A binder for this site on a NUDIX hydrolase from Eubacteriales faces a mixed chemical problem. Aromatic side chains on the target's loops offer surface to bury, but they lie among acidic and basic residues, which give up their water reluctantly unless a polar partner replaces it. All structures and binding effects described here are computed rather than measured.

The target sequence is MYLAKNKWGYILLDFIKITETEMLENKLYKPITGALILVECNSKYLIGFNRWRNQWEMPAGGIEYGETPRECVERELFEETNQKVANIEFKGIFKIYDENKNIIKYQAMYYACTDELKEFAKNDKIYKIMLWDLQSPIKEFDEVDRKMIKLCLK

The starting minibinder, of 69 residues, is MSEILKEMEELMDTFIEKFAEIFSEFKNYISHSGGEDIEEALELFERRLGKLFKRFLKRMEKVLEKYEE

Here is the predicted structure of the unmutated complex.
């Protein structure tokens, strides 16, 4: 019935492969409330440790008023990791059930590949980053994000 | 007139949601910290709220500017 769930009350229901134009113009898959990005560097994947939630997760955040999902993910990536990347590719949208609010919402998924990372600077949310090889076991990883990474790379 | 009020309400709803998320994260941190580093956590929390509020005000200005014409 569901693909994954985390301890914050989010349940991943589906990964919908549509174009970015279809996402922006559609009447069916709303609201689009957030965006995430999977950044690949040297065959490893950028994740950050959220000090407030005590867990590893992808760079991500909620869309602010007047922002497109692409603008949101660029802002969140920079704010959370000090990274700016080129050639950001849209991969689809994730359908999420938020148990706390009893609503369906959607998250835009992005991908980018870069040759190197700039030096990380601590910020108010993420206090360290790493490049994960998808093989090494990681405790305290957001289980919805873990599944999203696997689906994004399929 | 109703369009400007609708945009203002949507902007406020987004602000309230992000504020609640930041507070929820702060609350989670405090509950797991056992009371250590509360001063640092409060400083970080205040900075996150400050950035959120600055963006909110900037976006409100843009909404209002659209209706000055």

The binder presents two helices. The beginning of helix 1 and the end of helix 2 meet target E64 and Y65, while the stretches nearer the connecting turn face target R51, W52, R53 and D124. Each variant is made from the working design, the best so far, and compared with it. Swaps are always in the binder, and target residues are identified as such.

The first swap, E40->Y in helix 2, replaces a glutamate that forms a salt bridge with target R51. According to the prediction, the variant binds about as well as the working design, which stays unchanged. The tyrosine only grazes the arginine, suggesting that the bridge contributes little.

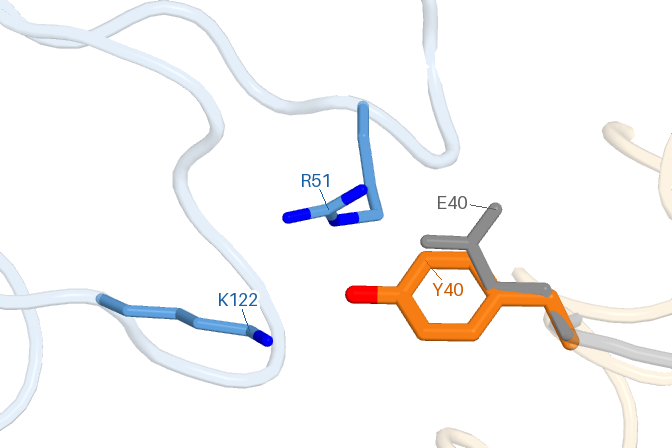
E40->Y beside target R51 and K122, with the old side chain gray, the new one orange and target residues blue. The close-ups each come from a single predicted structure, whose polar contacts are dashed; the description keeps to bonds found in a majority of the models.

K18->Q and L44->Y come together. K18, in helix 1, hydrogen-bonds to the backbone of target G62 and pairs with target E64; L44, in helix 2, rests against target R51, W52 and D124. In the calculation, the swaps appear to compromise binding severely. No reliable pose emerges, so the lost charge and the added bulk both remain possible causes.

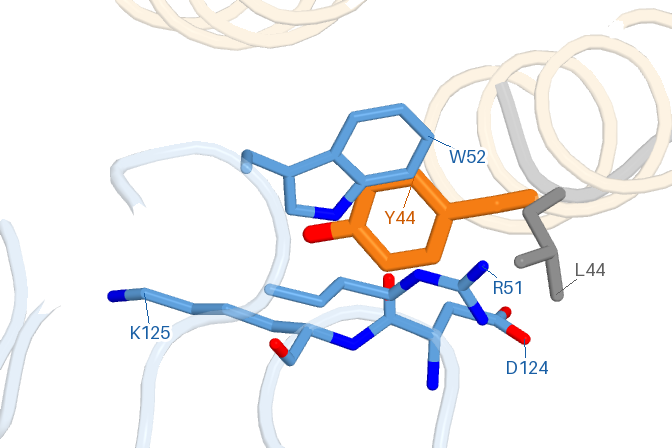
L44->Y, laid onto the earlier design's pose, with target R51, W52, D124 and K125.

R48->E reverses the charge of a helix 2 residue lying against target W52, D124 and K125. The result is a large loss of predicted affinity. The binder cannot be placed with confidence; plausibly, the shorter glutamate covers less of the tryptophan and is repelled by target D124.

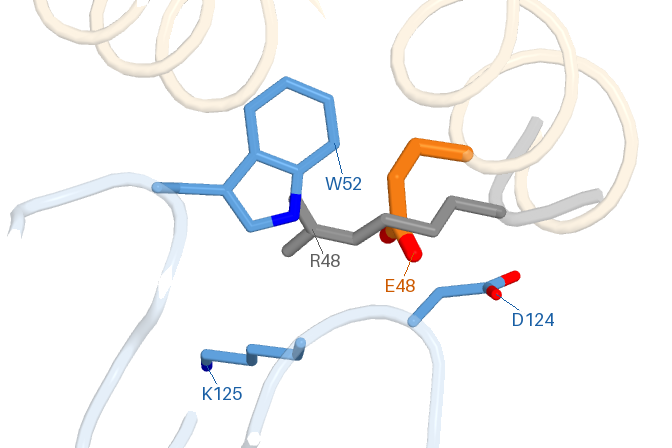
R48->E with target W52, D124 and K125.

E40->W exchanges the salt-bridge partner of target R51 for an indole. Given this swap, the variant is expected to fall short of the working design in binding. The ring settles against the arginine, but L44 loses contact with target D124, and R48 with target K125. Since tyrosine is tolerated here, the larger ring probably disturbs neighbouring packing.

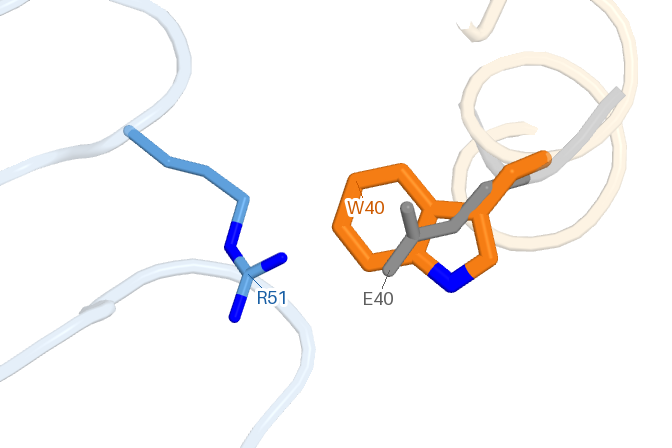
E40->W beside target R51.

The next variant combines E25->W, A41->N, L44->V and R48->N. E25, in helix 1, lies on target W52 and pairs with target R53; in helix 2, A41 skims the same tryptophan, while L44 and R48 pack against it. The prediction has this variant binding far worse than the working design. It yields no dependable pose, and although the tryptophan's surroundings are probably disrupted, no single swap can be blamed.

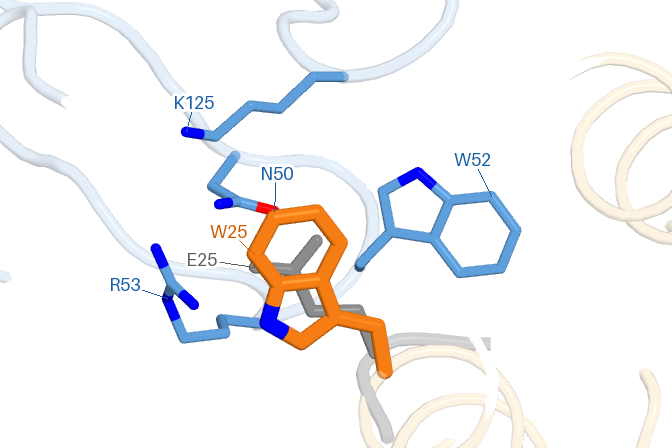
E25->W with target N50, W52, R53 and K125.

R47->K and R48->H alter adjacent helix 2 arginines, the former bridging to target D124 and the latter contacting target W52, D124 and K125. As modelled, the pair appears to weaken binding greatly. The complex is left undefined. The result fits a need for arginine at 48, though the lysine may share responsibility.

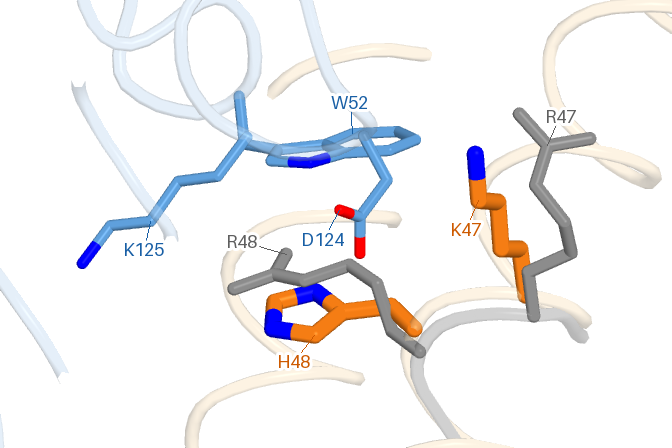
R47->K and R48->H with target W52, D124 and K125.

T14->I replaces a helix 1 threonine that touches target E64, and A41->M lengthens the alanine at the edge of target W52. This variant brings a gain in predicted affinity and becomes the working design. I14 meets target Y65, and M41 reaches target R51 and W52. Elsewhere, F45 now contacts target W52, E25 hydrogen-bonds to target N50, and E17 pairs with target K105. Better burial of the target's aromatic rings is a likely reason, though neither swap is tested alone.

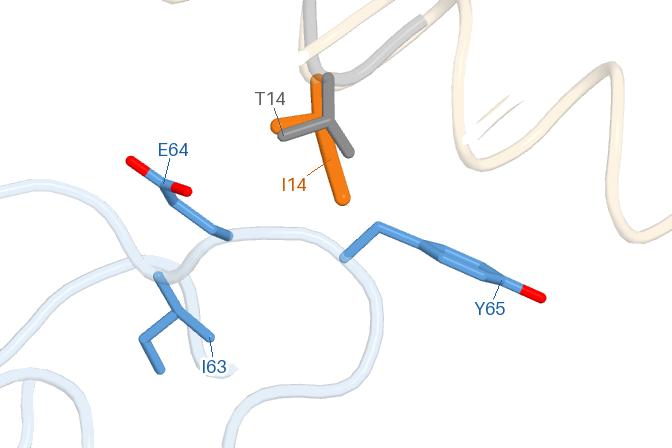
T14->I with target I63, E64 and Y65.

E25->I and F26->L change helix 1 neighbours that both lie on target W52, with E25 also bonding to target N50 and R53. With these swaps, binding is expected to fall far below that of the working design. No trustworthy pose results. Isoleucine cannot make the glutamate's polar bonds, which may explain the loss, as may removal of the phenyl ring.

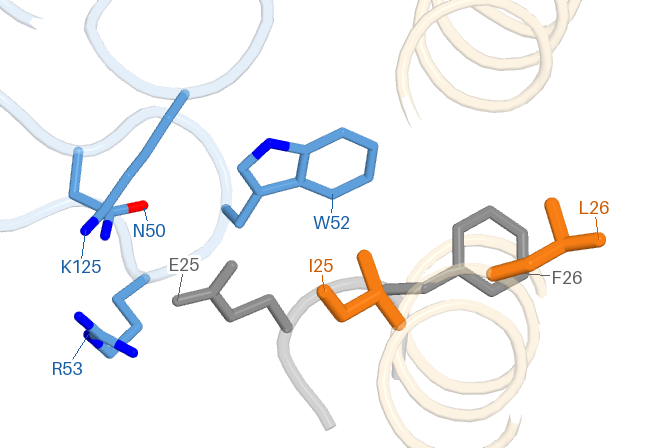
E25->I and F26->L with target N50, W52, R53 and K125.

E25->F removes the same carboxylate, while F45->L trims a helix 2 contact with target W52. According to the prediction, the variant binds much more weakly than the working design. Its placement is uncertain, but the recurring change at 25 suggests that hydrophobic surface cannot stand in for the acid.

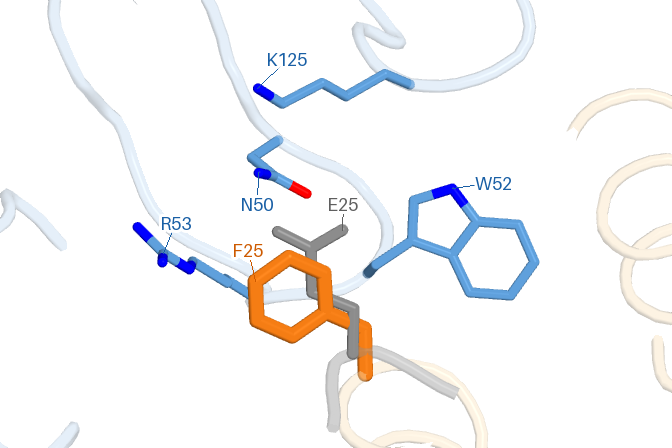
E25->F with target N50, W52, R53 and K125.

E25->D shortens the partner of target N50, W52 and R53 by one methylene. In the calculation the swap appears neutral, and glutamate is retained. Aspartate keeps the salt bridge and the tryptophan contact but drops the hydrogen bond to target N50. Some helix 2 packing is lost, while H32 gains contacts with target N54 and the backbone of target W52. Charge thus seems more important here than reach.

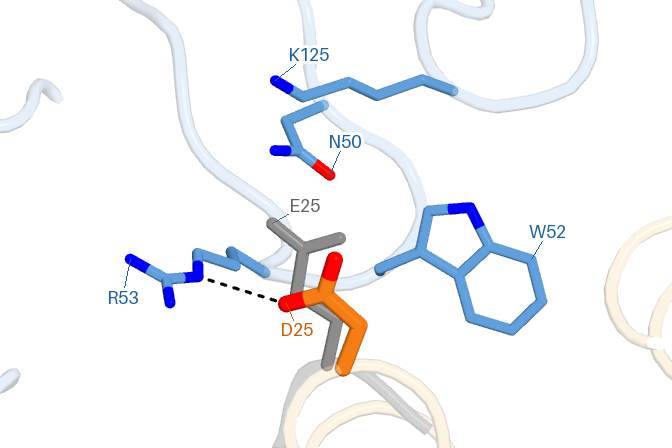
E25->D with target N50, W52, R53 and K125.

R59->E, late in helix 2, replaces an arginine that lies along target E64 and Y65, pairing with the former and hydrogen-bonding to the latter's backbone. Predicted affinity is roughly level, and the swap is not kept. The glutamate only brushes target Y65, and R55 loses its bridge to target E79. The contacts do not explain why these losses cost so little.

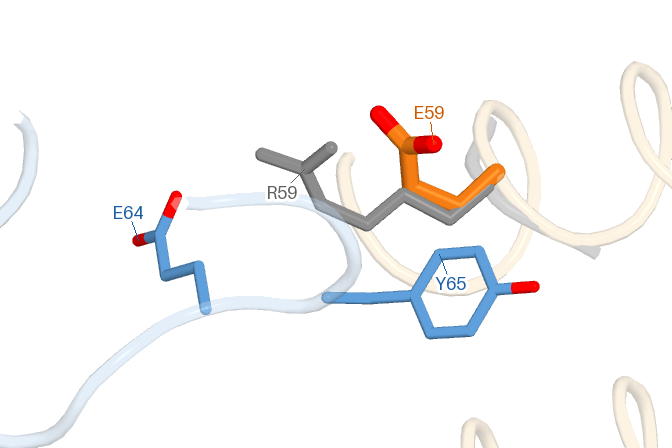
R59->E with target E64 and Y65.

E40->I puts a branched hydrocarbon in place of the acid paired with target R51. Given this swap, the variant is expected to bind about as well as the working design, which stands. Isoleucine makes no lasting target contact, again implying that the bridge is dispensable.

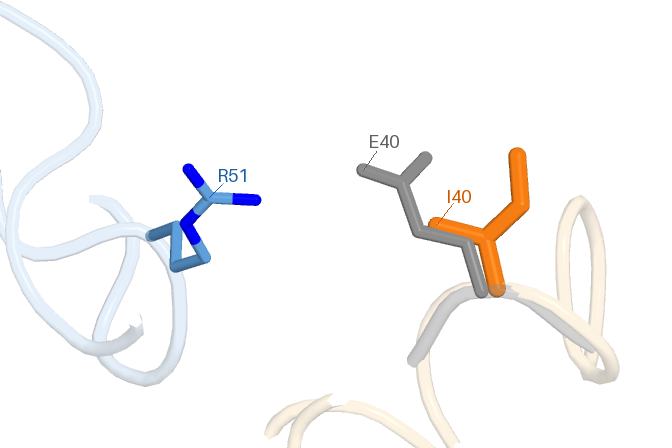
E40->I beside target R51.

K18->R and R55->F alter residues near target R75. K18 touches target E64 and bonds to the backbone of target G62, while R55, in helix 2, bridges to target E64 and E79. The prediction places this variant below the working design in binding. R18 pairs with target E64 but lacks the backbone bond, and F55 merely rests on that glutamate. E25 also loses its bond to target N50, and R59 its bridge to target E64, so a thinner polar network is the probable cause.

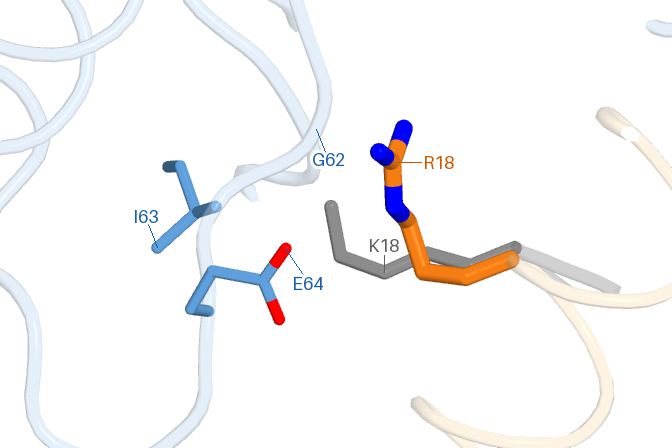
K18->R with target G62, I63 and E64.

L11->M, E17->L, E25->R and Y29->M all fall in helix 1. L11 touches target Y65, E17 pairs with target K105, E25 with target R53, and Y29 lies on target W52. As modelled, the set appears to impair binding severely. No convincing complex forms; repulsion between R25 and target R53 is plausible, but the other swaps may contribute.

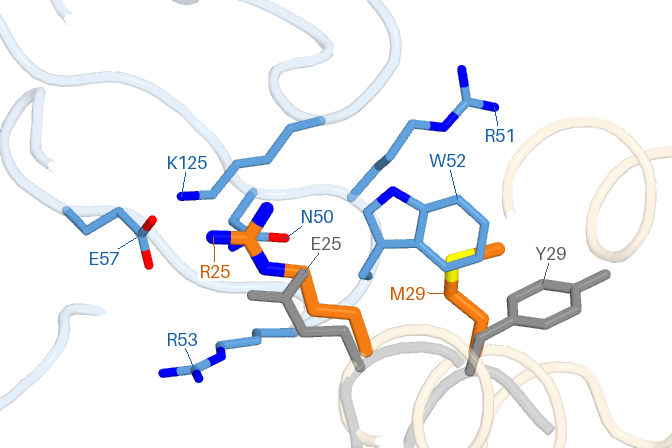
E25->R and Y29->M, laid onto the earlier design's pose, with target N50, R51, W52, R53, E57 and K125.

L44->A cuts back the leucine lying against target R51, W52 and D124. The swap yields a gain in predicted affinity and is carried forward. Alanine still touches target W52 and D124, R48 sits nearer the charge of target K125, and binder K51 switches its salt bridge from target D124 to target E79. A small side chain may let helix 2 seat more comfortably; the earlier tyrosine and valine fit this reading, but came with other swaps.

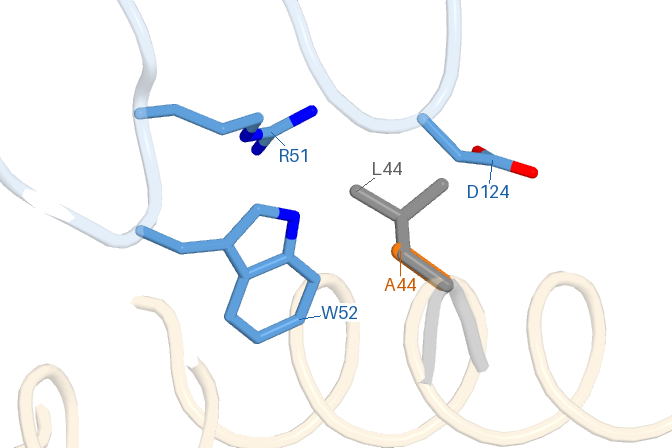
L44->A with target R51, W52 and D124.

Another variant joins I14->V, N28->F, R47->Y and K51->R. I14 now contacts target E64 and Y65; N28, in helix 1, touches target W8 and hydrogen-bonds to the backbone of target W52; R47 and K51 pair with target D124 and E79, respectively. With these swaps, the variant is expected to bind less well than the working design. F28 lies on target W8 and R53 without the backbone bond, V14 scarcely reaches the target, and the new arginine takes over the bridge to target D124, which Y47 only touches. Lost hydrogen bonding and looser packing could both matter.

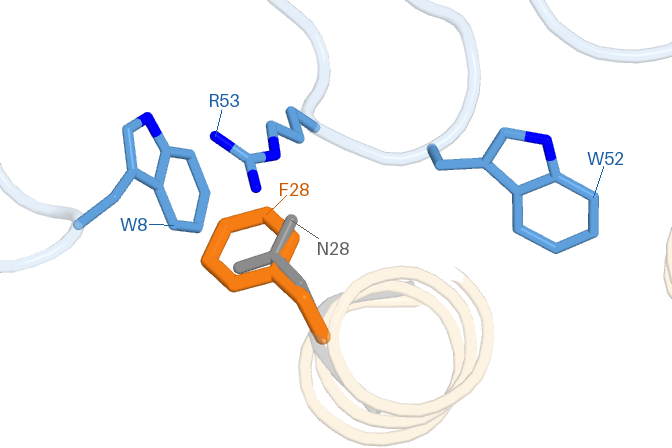
N28->F with target W8, W52 and R53.

E17->D, N28->H, F56->M and R59->W span both helices. E17 pairs with target K101 and K105, N28 engages target W8 and W52, F56 has no stable target contact, and R59 lies along target E64 and Y65. According to the prediction, the variant binds better than the working design, which it replaces. H28 preserves the backbone bond and adds contact with target R53, while W59 covers target E64 and Y65. D17 retains only target K101, and M56 stays off the interface. Packing at 28 or 59 may account for the gain, but no swap is isolated.

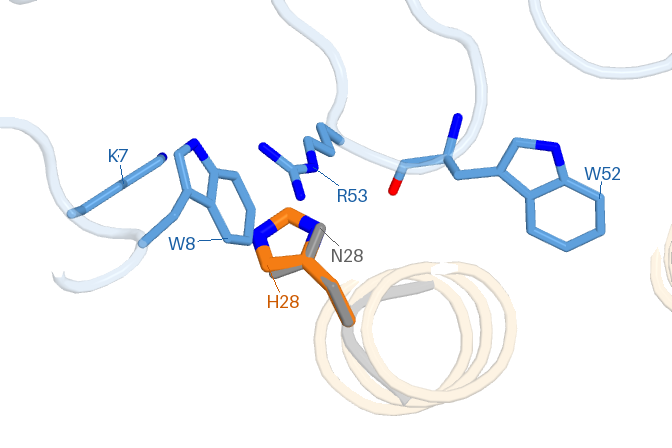
N28->H with target K7, W8, W52 and R53.

K18->A and E25->G remove side chains bonded to target G62 and E64 and to target N50 and R53, respectively. They come with F26->Y, at the fringe of target W52, and V63->I, where helix 2 meets target Y65. In the calculation, the combination appears to weaken binding. A18 and G25 make little or no contact, and packing by Y26 on target W52 and I63 on target Y65 seemingly fails to compensate.

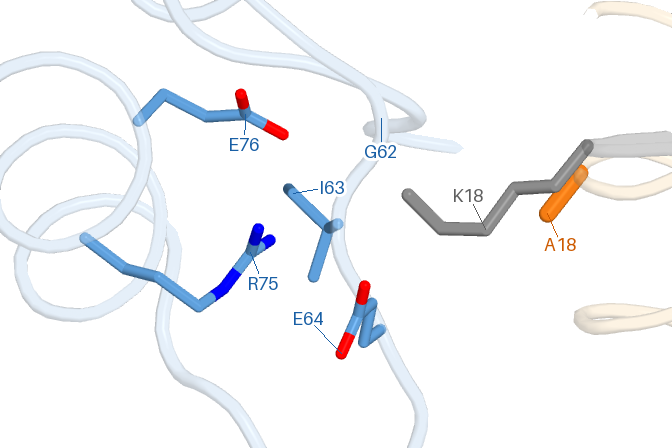
K18->A with target G62, I63, E64, R75 and E76.

E7->L and H28->I replace helix 1 residues hydrogen-bonded to target Y65 and the backbone of target W52. Alongside them, R48->F changes the contact with target W52, D124 and K125, and W59->K that with target E64 and Y65. The variant shows a large loss of predicted affinity. Without a reliable pose the cause is unresolved, though every other replacement of R48 accompanies a similar decline.

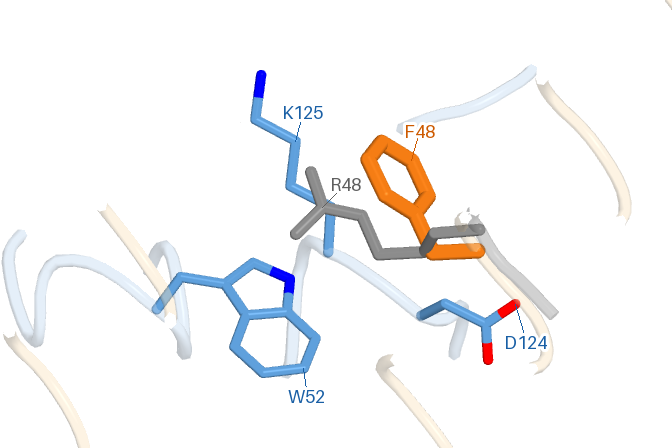
R48->F with target W52, D124 and K125.

The best design overall carries T14->I, E17->D, N28->H, A41->M, L44->A, F56->M and R59->W. It is predicted to bind far better than the starting design, with a confidently modelled interface.

Its sequence is MSEILKEMEELMDIFIDKFAEIFSEFKHYISHSGGEDIEEMLEAFERRLGKLFKRMLKWMEKVLEKYEE

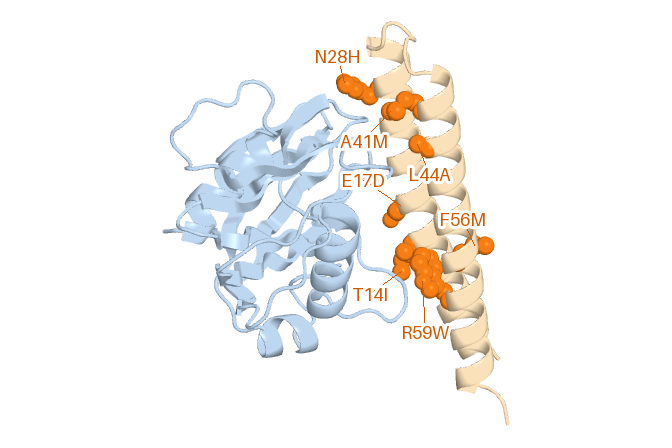
The final complex, with the target pale blue, the binder pale orange and side chains that differ from the start as orange spheres.

The predictions favor a binder that surrounds target W52 and Y65 with close packing while satisfying the polar groups beside them. Around target W52, this means arginine at 48, an acid of either length at 25 facing target R53, and a small residue at 44, with Y29 and F45 completing the enclosure. Methionine at 41 and isoleucine at 14 are favored as a pair. On the weaker evidence of combined swaps, lysine at 18 and a hydrogen-bonding side chain at 28 are worth keeping for their hold on the target backbone.

Positions 40 and 59 are more permissive, since their salt bridges can go at little predicted cost, although tryptophan at 40 is disfavored. Above all, the predictions argue against replacing R48 or stripping the negative charge from position 25, even in exchange for more hydrophobic surface.